Q: The target is a cupin domain-containing protein from an unclassified Symploca, with a loop tryptophan at the site where a nanobody is modelled to sit.

Target: MNPDSRIVESDTLNWETWLPEQQTDRGNVFWKTIISSDRTVSQDLTLGLAVIPPGEALHPHQHDQSEVYYILEGTGVMFLGKNEHAVKTGTAIYMPGNALHSLKNTGSKPLQFLYVFATDSFADITYRFNSQAQSNS

Starting nanobody: QVQLQESGGGLVQAGGSLRLSCAASGTIKNILREGWYRQAPGKQREWVAGIYVNGKIYYADFVKGRFTISRDNAKNTVFLQMNSLKPEDTAVYYCNRERGLLLGDDDPWGKGTQVTVSS

Co-folded model of the target and the binder:
Amino acid sequence: MNPDSRIVESDTLNWETWLPEQQTDRGNVFWKTIISSDRTVSQDLTLGLAVIPPGEALHPHQHDQSEVYYILEGTGVMFLGKNEHAVKTGTAIYMPGNALHSLKNTGSKPLQFLYVFATDSFADITYRFNSQAQSNS
Amino acid sequence: QVQLQESGGGLVQAGGSLRLSCAASGTIKNILREGWYRQAPGKQREWVAGIYVNGKIYYADFVKGRFTISRDNAKNTVFLQMNSLKPEDTAVYYCNRERGLLLGDDDPWGKGTQVTVSS
Repeated sequence: MNPDSRIVESDTLNWETWLPEQQTDRGNVFWKTIISSDRTVSQDLTLGLAVIPPGEALHPHQHDQSEVYYILEGTGVMFLGKNEHAVKTGTAIYMPGNALHSLKNTGSKPLQFLYVFATDSFADITYRFNSQAQSNS
Repeated sequence: QVQLQESGGGLVQAGGSLRLSCAASGTIKNILREGWYRQAPGKQREWVAGIYVNGKIYYADFVKGRFTISRDNAKNTVFLQMNSLKPEDTAVYYCNRERGLLLGDDDPWGKGTQVTVSS
């Protein structure tokens, strides 16, 4: 096995979520950190798997890093600034740095998606949720 | 393989109550949620209620406060208390423990328990 290679089976990872006190501002979202330099031998990219329960959302926010979502299952509405777009399995979304965005599950199934940041580690990300984003616009 | 066993179904008149149980034969690691689905004849299986890994509980809109899901961790059992039952609630009820959807269809399902609500 190549010592620099990193292969991760996401089924072995624990689900993570916001602290209870953060969920009011951020939403009720679960995720697995799959590739991130603080956990894997990697750089330049991260990969995570996220789930939004029915009727829940990842609330509006922004961050310096560009990001991609790929919808694996479920349906919802993606908000990019003032624009909204229905999403379903197979939808890909690109967010440039500092774009205001949110994702709402409007379906009856968990909305499951991959997310990728163009950075070494999720620890590099400073999430600025709605009240902070308004002050920067 | 972990097996799920539903029980507690039966025939009940409208307005009545039933309590369903779902026992698991072993531990499933990394569960995202566990809960209940139902399927009436000729219809697709629909979600009823679930408990997510952080303990939060969600119900389908048609429940309207009539059902309560709970878990007994010591007995590895999930319950669905169904009150104010209506003929529309007639279905086979299945429990499920999900690790996350698209990475496999091998999450266990029980065989189901019939609930019949007479008018």

Numbering each chain sequentially, without an antibody scheme, what meets that tryptophan?

A: Target Trp15 meets the binder's CDR1 and CDR3 loops, while CDR2 covers target Asn28, Phe30 and Pro53. All structures and binding changes here are computed predictions, not measurements.

Q: Binder Gly100 in CDR3 grazes target Trp15 and Gln112. Would binding be better or worse after Gly100 to Asn?

A: Better, the prediction says, making this the best design so far. Asn100 brushes target Ser10, Asp11, Trp15 and Leu49, while binder Leu101 loses a backbone hydrogen bond to target Gln112. Such light contacts hardly explain the gain; replacing flexible glycine may steady the loop.

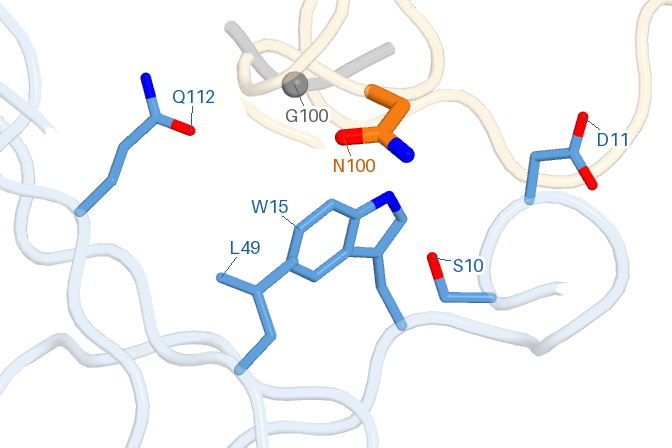
Gly100 to Asn, with the old residue gray, the new orange, and target Ser10, Asp11, Trp15, Leu49 and Gln112 blue. Here and below, any dashes link polar atoms that lie close in one sampled model; the text follows the consensus of the predictions, so the two can differ.

Q: In CDR1, Asn30 makes a backbone hydrogen bond to target Trp15, and Arg33 rests against target Pro110. How is binding affected by Asn30 to Phe with Arg33 to Ser?

A: Negatively, as modelled. Phe30 keeps that bond and lies along target Thr12, Leu13 and Asn14, but binder positions 33 and 101 both lose target Pro110. That may outweigh the new contacts, though neither mutation is isolated.

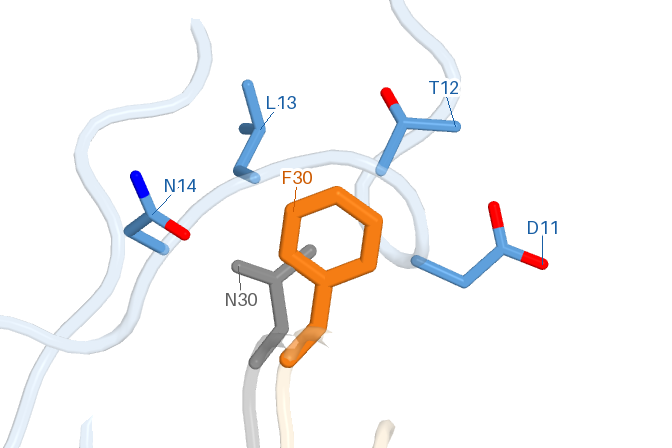
Asn30 to Phe beside target Asp11, Thr12, Leu13 and Asn14.

Q: CDR1's Leu32 nestles among target Trp15, Phe30 and Val51, and CDR2's Lys56 touches target Asn28. How would you characterise the bound state after Leu32 to Met with Lys56 to Thr?

A: It is predicted to be greatly destabilised. No reliable pose emerges, so contacts cannot show which mutation is responsible.

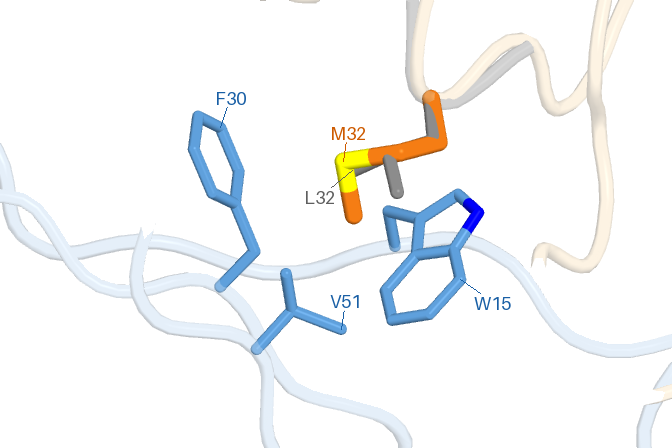
Leu32 to Met among target Trp15, Phe30 and Val51.

Q: In CDR2, Tyr52 lies against target Phe30 and Pro53, while Tyr58 touches Pro53 and hydrogen-bonds to target Asn28 and Glu56. Does Tyr52 to Ile with Tyr58 to Phe impair or improve binding?

A: Predicted binding is severely impaired, and the binder's placement is uncertain. Losing an aromatic ring at 52 or a hydrogen-bonding hydroxyl at 58 could each contribute.

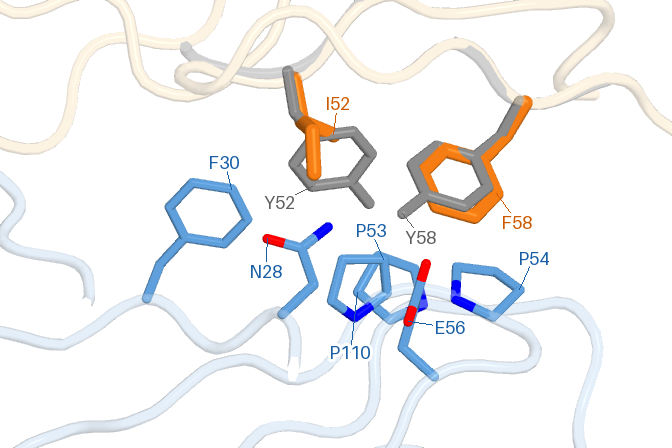
Tyr52 to Ile and Tyr58 to Phe, overlaid on the earlier pose, near target Asn28, Phe30, Pro53 and Glu56.

Q: CDR1's Ile31 only skims target Trp15. Is Ile31 to Val expected to enhance or reduce affinity?

A: It is expected to do neither appreciably, so Ile31 stays. Valine skims Trp15 too, suggesting that the missing methyl group contributes little.

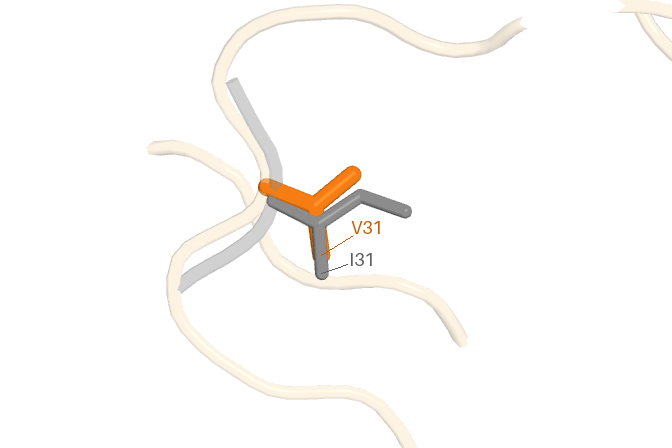
Ile31 to Val, with no target residue close enough to draw.

Q: Binder Leu32 contacts target Trp15, Phe30 and Val51. Explain briefly how Leu32 to Phe changes binding.

A: It erodes predicted binding. The ring reaches the same three residues, and binder Lys56 gains a hydrogen bond to target Gln23, but binder Asn30 loses its backbone bond to Trp15. Extra bulk may displace CDR1.

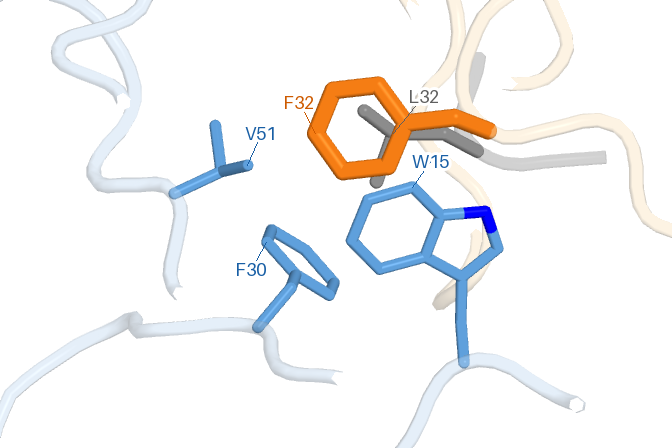
Leu32 to Phe among target Trp15, Phe30 and Val51.

Q: Binder Tyr52 leans on target Phe30 and Pro53. Would the nanobody bind better or worse after Tyr52 to Phe?

A: Worse, by the prediction. Phenylalanine keeps both contacts, so they do not explain why the hydroxyl seems to matter.

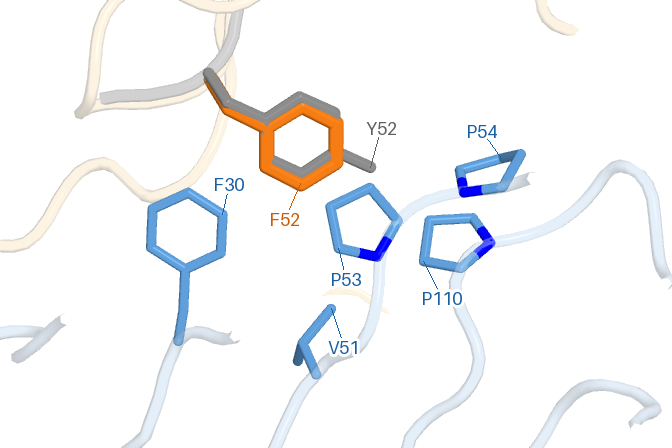
Tyr52 to Phe near target Phe30, Val51, Pro53, Pro54 and Pro110.

Q: CDR3's Arg99 has a backbone hydrogen bond to target Trp15, part of the hydrophobic patch under binder Leu32. How is binding affected by Leu32 to Ala with Arg99 to Leu?

A: Very negatively, in the prediction, which yields no dependable pose. Alanine probably leaves the patch poorly covered, though the mutation at 99 may contribute.

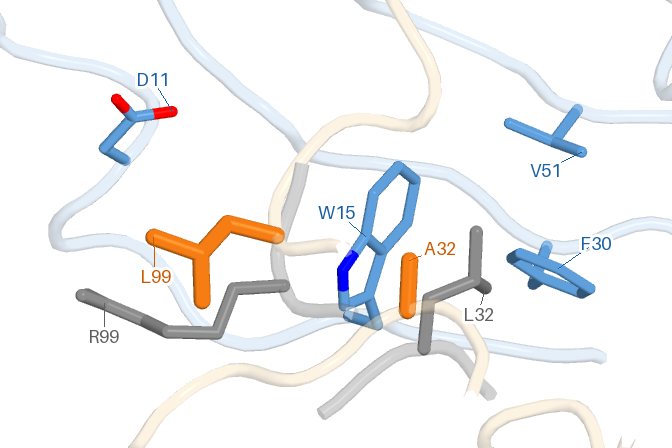
Leu32 to Ala and Arg99 to Leu near target Asp11, Trp15, Phe30 and Val51.

Q: CDR3's Leu101 sits against target Pro110 and Gln112. What is the impact of Leu101 to Thr on the bound state?

A: The modelled bound state is destabilised. Threonine leaves Pro110 and scarcely reaches Gln112, so it is probably too short and polar to replace leucine's packing.

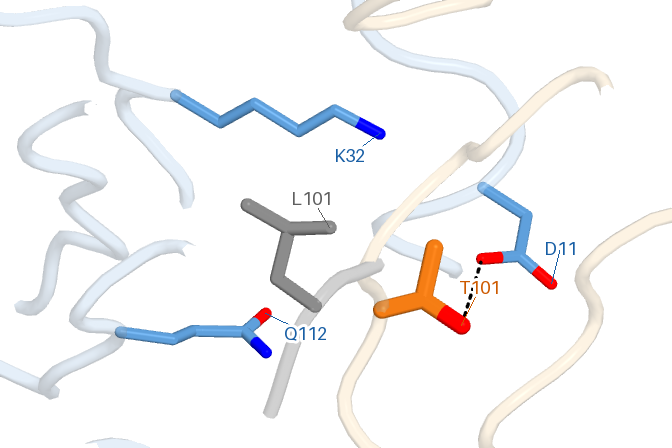
Leu101 to Thr, with the old binder overlaid on the new pose, near target Asp11, Lys32 and Gln112.

Q: Does Leu32 to Val, at the binder's contact with target Trp15, Phe30 and Val51, improve or impair binding?

A: Predicted binding is badly impaired, with no trustworthy pose. Valine is hydrophobic but one carbon smaller, which suggests that reach matters here.

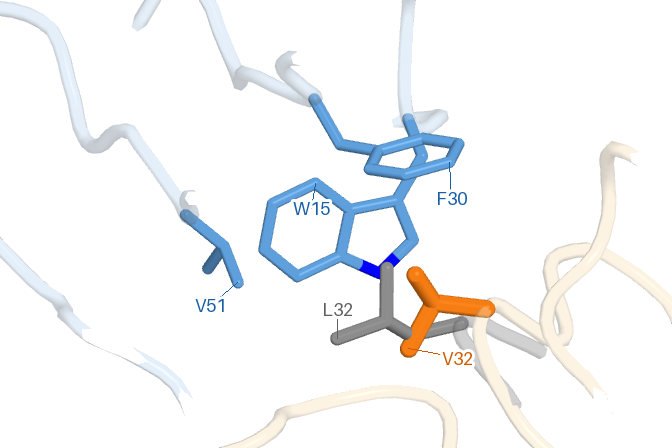
Leu32 to Val among target Trp15, Phe30 and Val51.

Q: CDR2's Val53 touches target Phe30, while CDR3's Asp105 has no lasting target contact. Is Val53 to Ile with Asp105 to Ser expected to enhance or reduce affinity?

A: It is expected to enhance it, and this variant becomes the best design so far. Ile53 spans target Phe30 and Trp15, Ser105 finds no steady partner, and binder Arg33 loses target Pro110. Fuller coverage of the aromatic rings is a plausible reason, but removing the charge at 105 could also help.

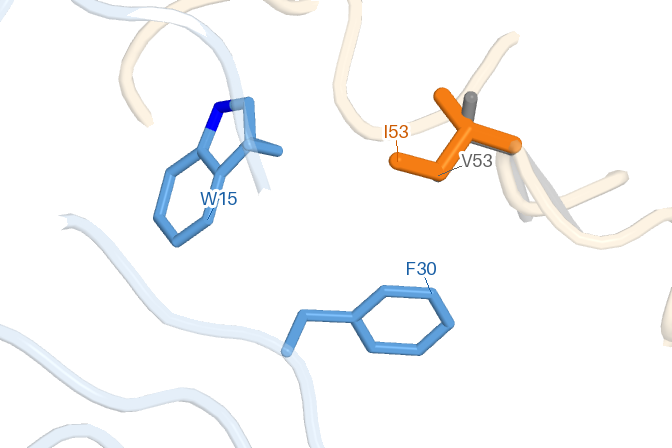
Val53 to Ile beside target Trp15 and Phe30.

Q: Binder Leu32 still meets target Trp15, Phe30 and Val51, and CDR3's Leu103 has no consistent target partner. How does Leu32 to Ile with Leu103 to Glu change binding?

A: It boosts predicted binding, and both mutations carry forward. Ile32 keeps all three contacts. Glu103 forms a salt bridge with target Lys109 and a backbone hydrogen bond to target Glu73, which binder Leu102 now touches too. These additions may outweigh repulsion between the two glutamates, although isoleucine's share cannot be separated out.

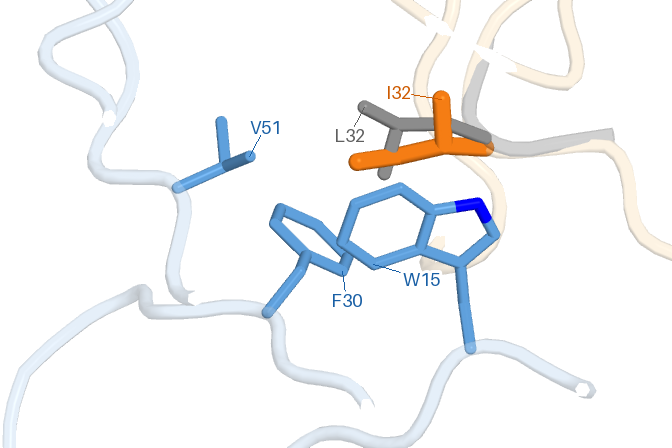
Leu32 to Ile among target Trp15, Phe30 and Val51.

Q: Binder Asn30 now touches target Leu13 and hydrogen-bonds to Trp15 and the Thr12 backbone; binder Tyr52 covers target Phe30 and Pro53. Would binding be better or worse after Asn30 to Tyr with Tyr52 to Met?

A: Far worse, as computed. Tyr30 keeps the Trp15 bond and touches Thr12 and Leu13, but loses the Thr12 bond. Met52 holds Phe30 but gives up Pro53. Either loss could matter.

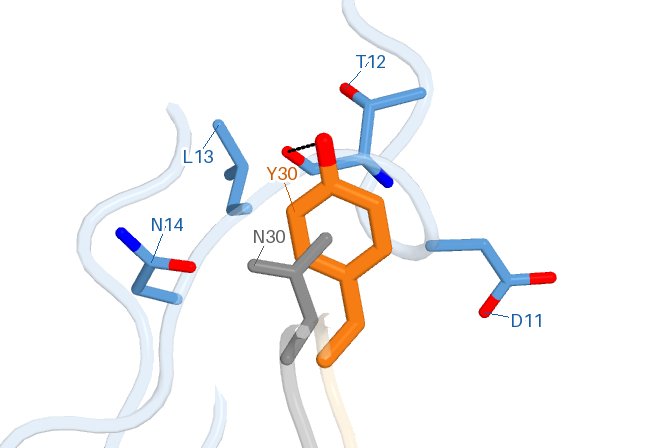
Asn30 to Tyr beside target Asp11, Thr12, Leu13 and Asn14.

Q: Binder Ile32 contacts target Trp15, Phe30 and Val51, and binder Tyr52 contacts target Phe30 and Pro53. How is binding affected by Ile32 to Leu with Tyr52 to Phe?

A: The predicted effect is strongly negative. Both keep their partners, yet binder Asn30 loses target Leu13 and its Trp15 bond, and binder Leu102 leaves target Leu72. Tyr52 to Phe is unfavorable alone in an earlier design, and restoring leucine may compound that.

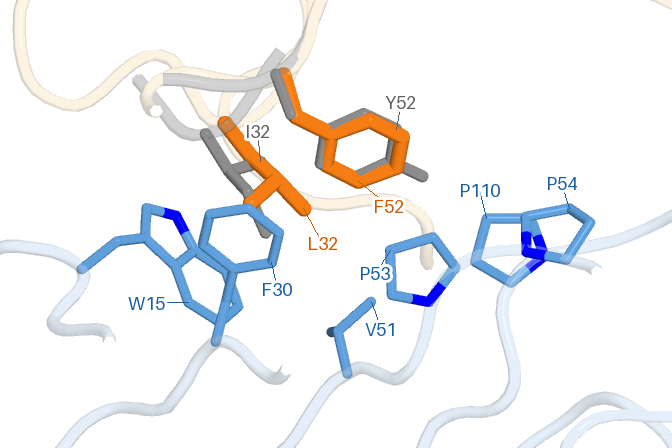
Ile32 to Leu and Tyr52 to Phe near target Trp15, Phe30, Val51 and Pro53.

Q: In CDR2, Tyr52 rests on target Phe30 and Pro53, while Asn54 touches Phe30 and hydrogen-bonds to target Asn28. How would you characterise the bound state after Tyr52 to Gln with Asn54 to Ser?

A: It is sharply destabilised in the prediction, and the pose is too uncertain to read contacts from. Glutamine lacks the aromatic ring and serine may fall short of Asn28, but their effects cannot be told apart.

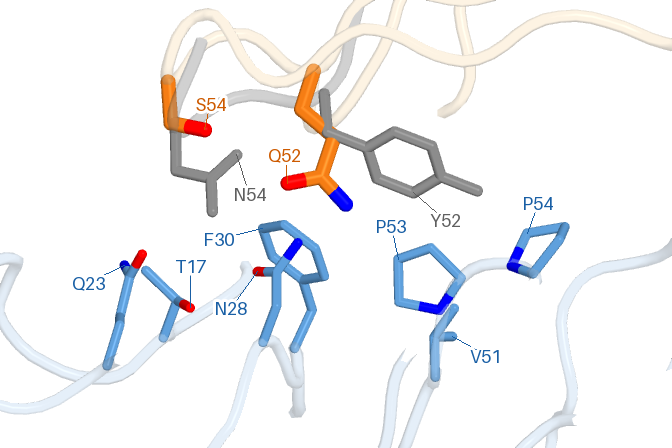
Tyr52 to Gln and Asn54 to Ser, overlaid on the earlier pose, near target Asn28, Phe30, Val51 and Pro53.

Q: With binder Ile32 against target Trp15, Phe30 and Val51, does Ile32 to Phe impair or improve binding?

A: Modelled binding is greatly impaired. Phe32 retains those contacts, but binder Asn30 trades its bonds to target Thr12 and Trp15, and its Leu13 packing, for a bond to the Leu13 backbone. Again, the ring seems to crowd CDR1.

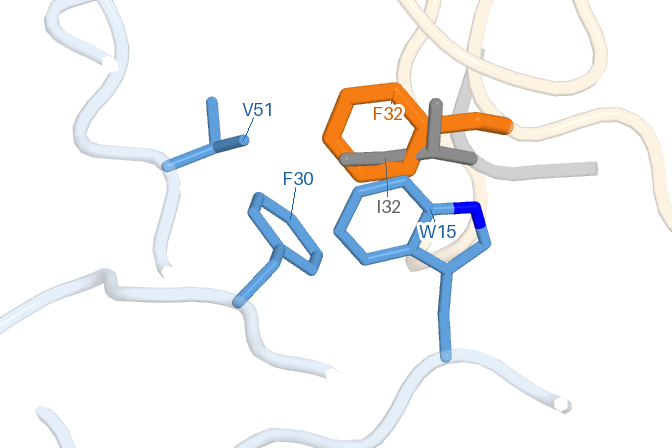
Ile32 to Phe among target Trp15, Phe30 and Val51.

Q: Which design is best overall?

A: The one carrying Leu32 to Ile, Val53 to Ile, Gly100 to Asn, Leu103 to Glu and Asp105 to Ser. It is predicted to bind far better than the start, with a confidently modelled interface.

Final nanobody: QVQLQESGGGLVQAGGSLRLSCAASGTIKNIIREGWYRQAPGKQREWVAGIYINGKIYYADFVKGRFTISRDNAKNTVFLQMNSLKPEDTAVYYCNRERNLLEGSDDPWGKGTQVTVSS

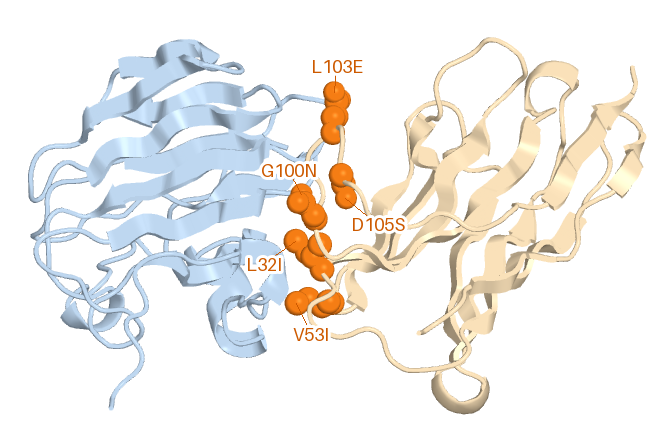
The final complex, with the target pale blue, the binder pale orange and the mutated side chains as orange spheres.

Q: So what does this target want from a binder?

A: The predictions favor closely fitted hydrophobic cover over target Trp15, Phe30, Val51 and Pro53, supplied by binder Ile32, Ile53 and Tyr52. Leucine also serves at 32.

Around that core they favor hydrogen-bonding side chains: binder Asn30 for the target's Thr12 backbone, Asn54 and Tyr58 for target Asn28, and Asn100 for target Asp11 in the final design. Backbone bonds from binder positions 30 and 99 hold Trp15. In CDR3, Leu101 covers target Pro110, Leu102 covers target Leu72, and acidic Glu103 pairs with target Lys109. Binder positions 30, 53, 54, 58, 99 and 103 change only in paired mutations, and 102 never changes, so their preferences are less certain.

The predictions argue against shrinking position 32 or placing phenylalanine there, removing the Tyr52 hydroxyl, and replacing Leu101 with a short polar residue like threonine.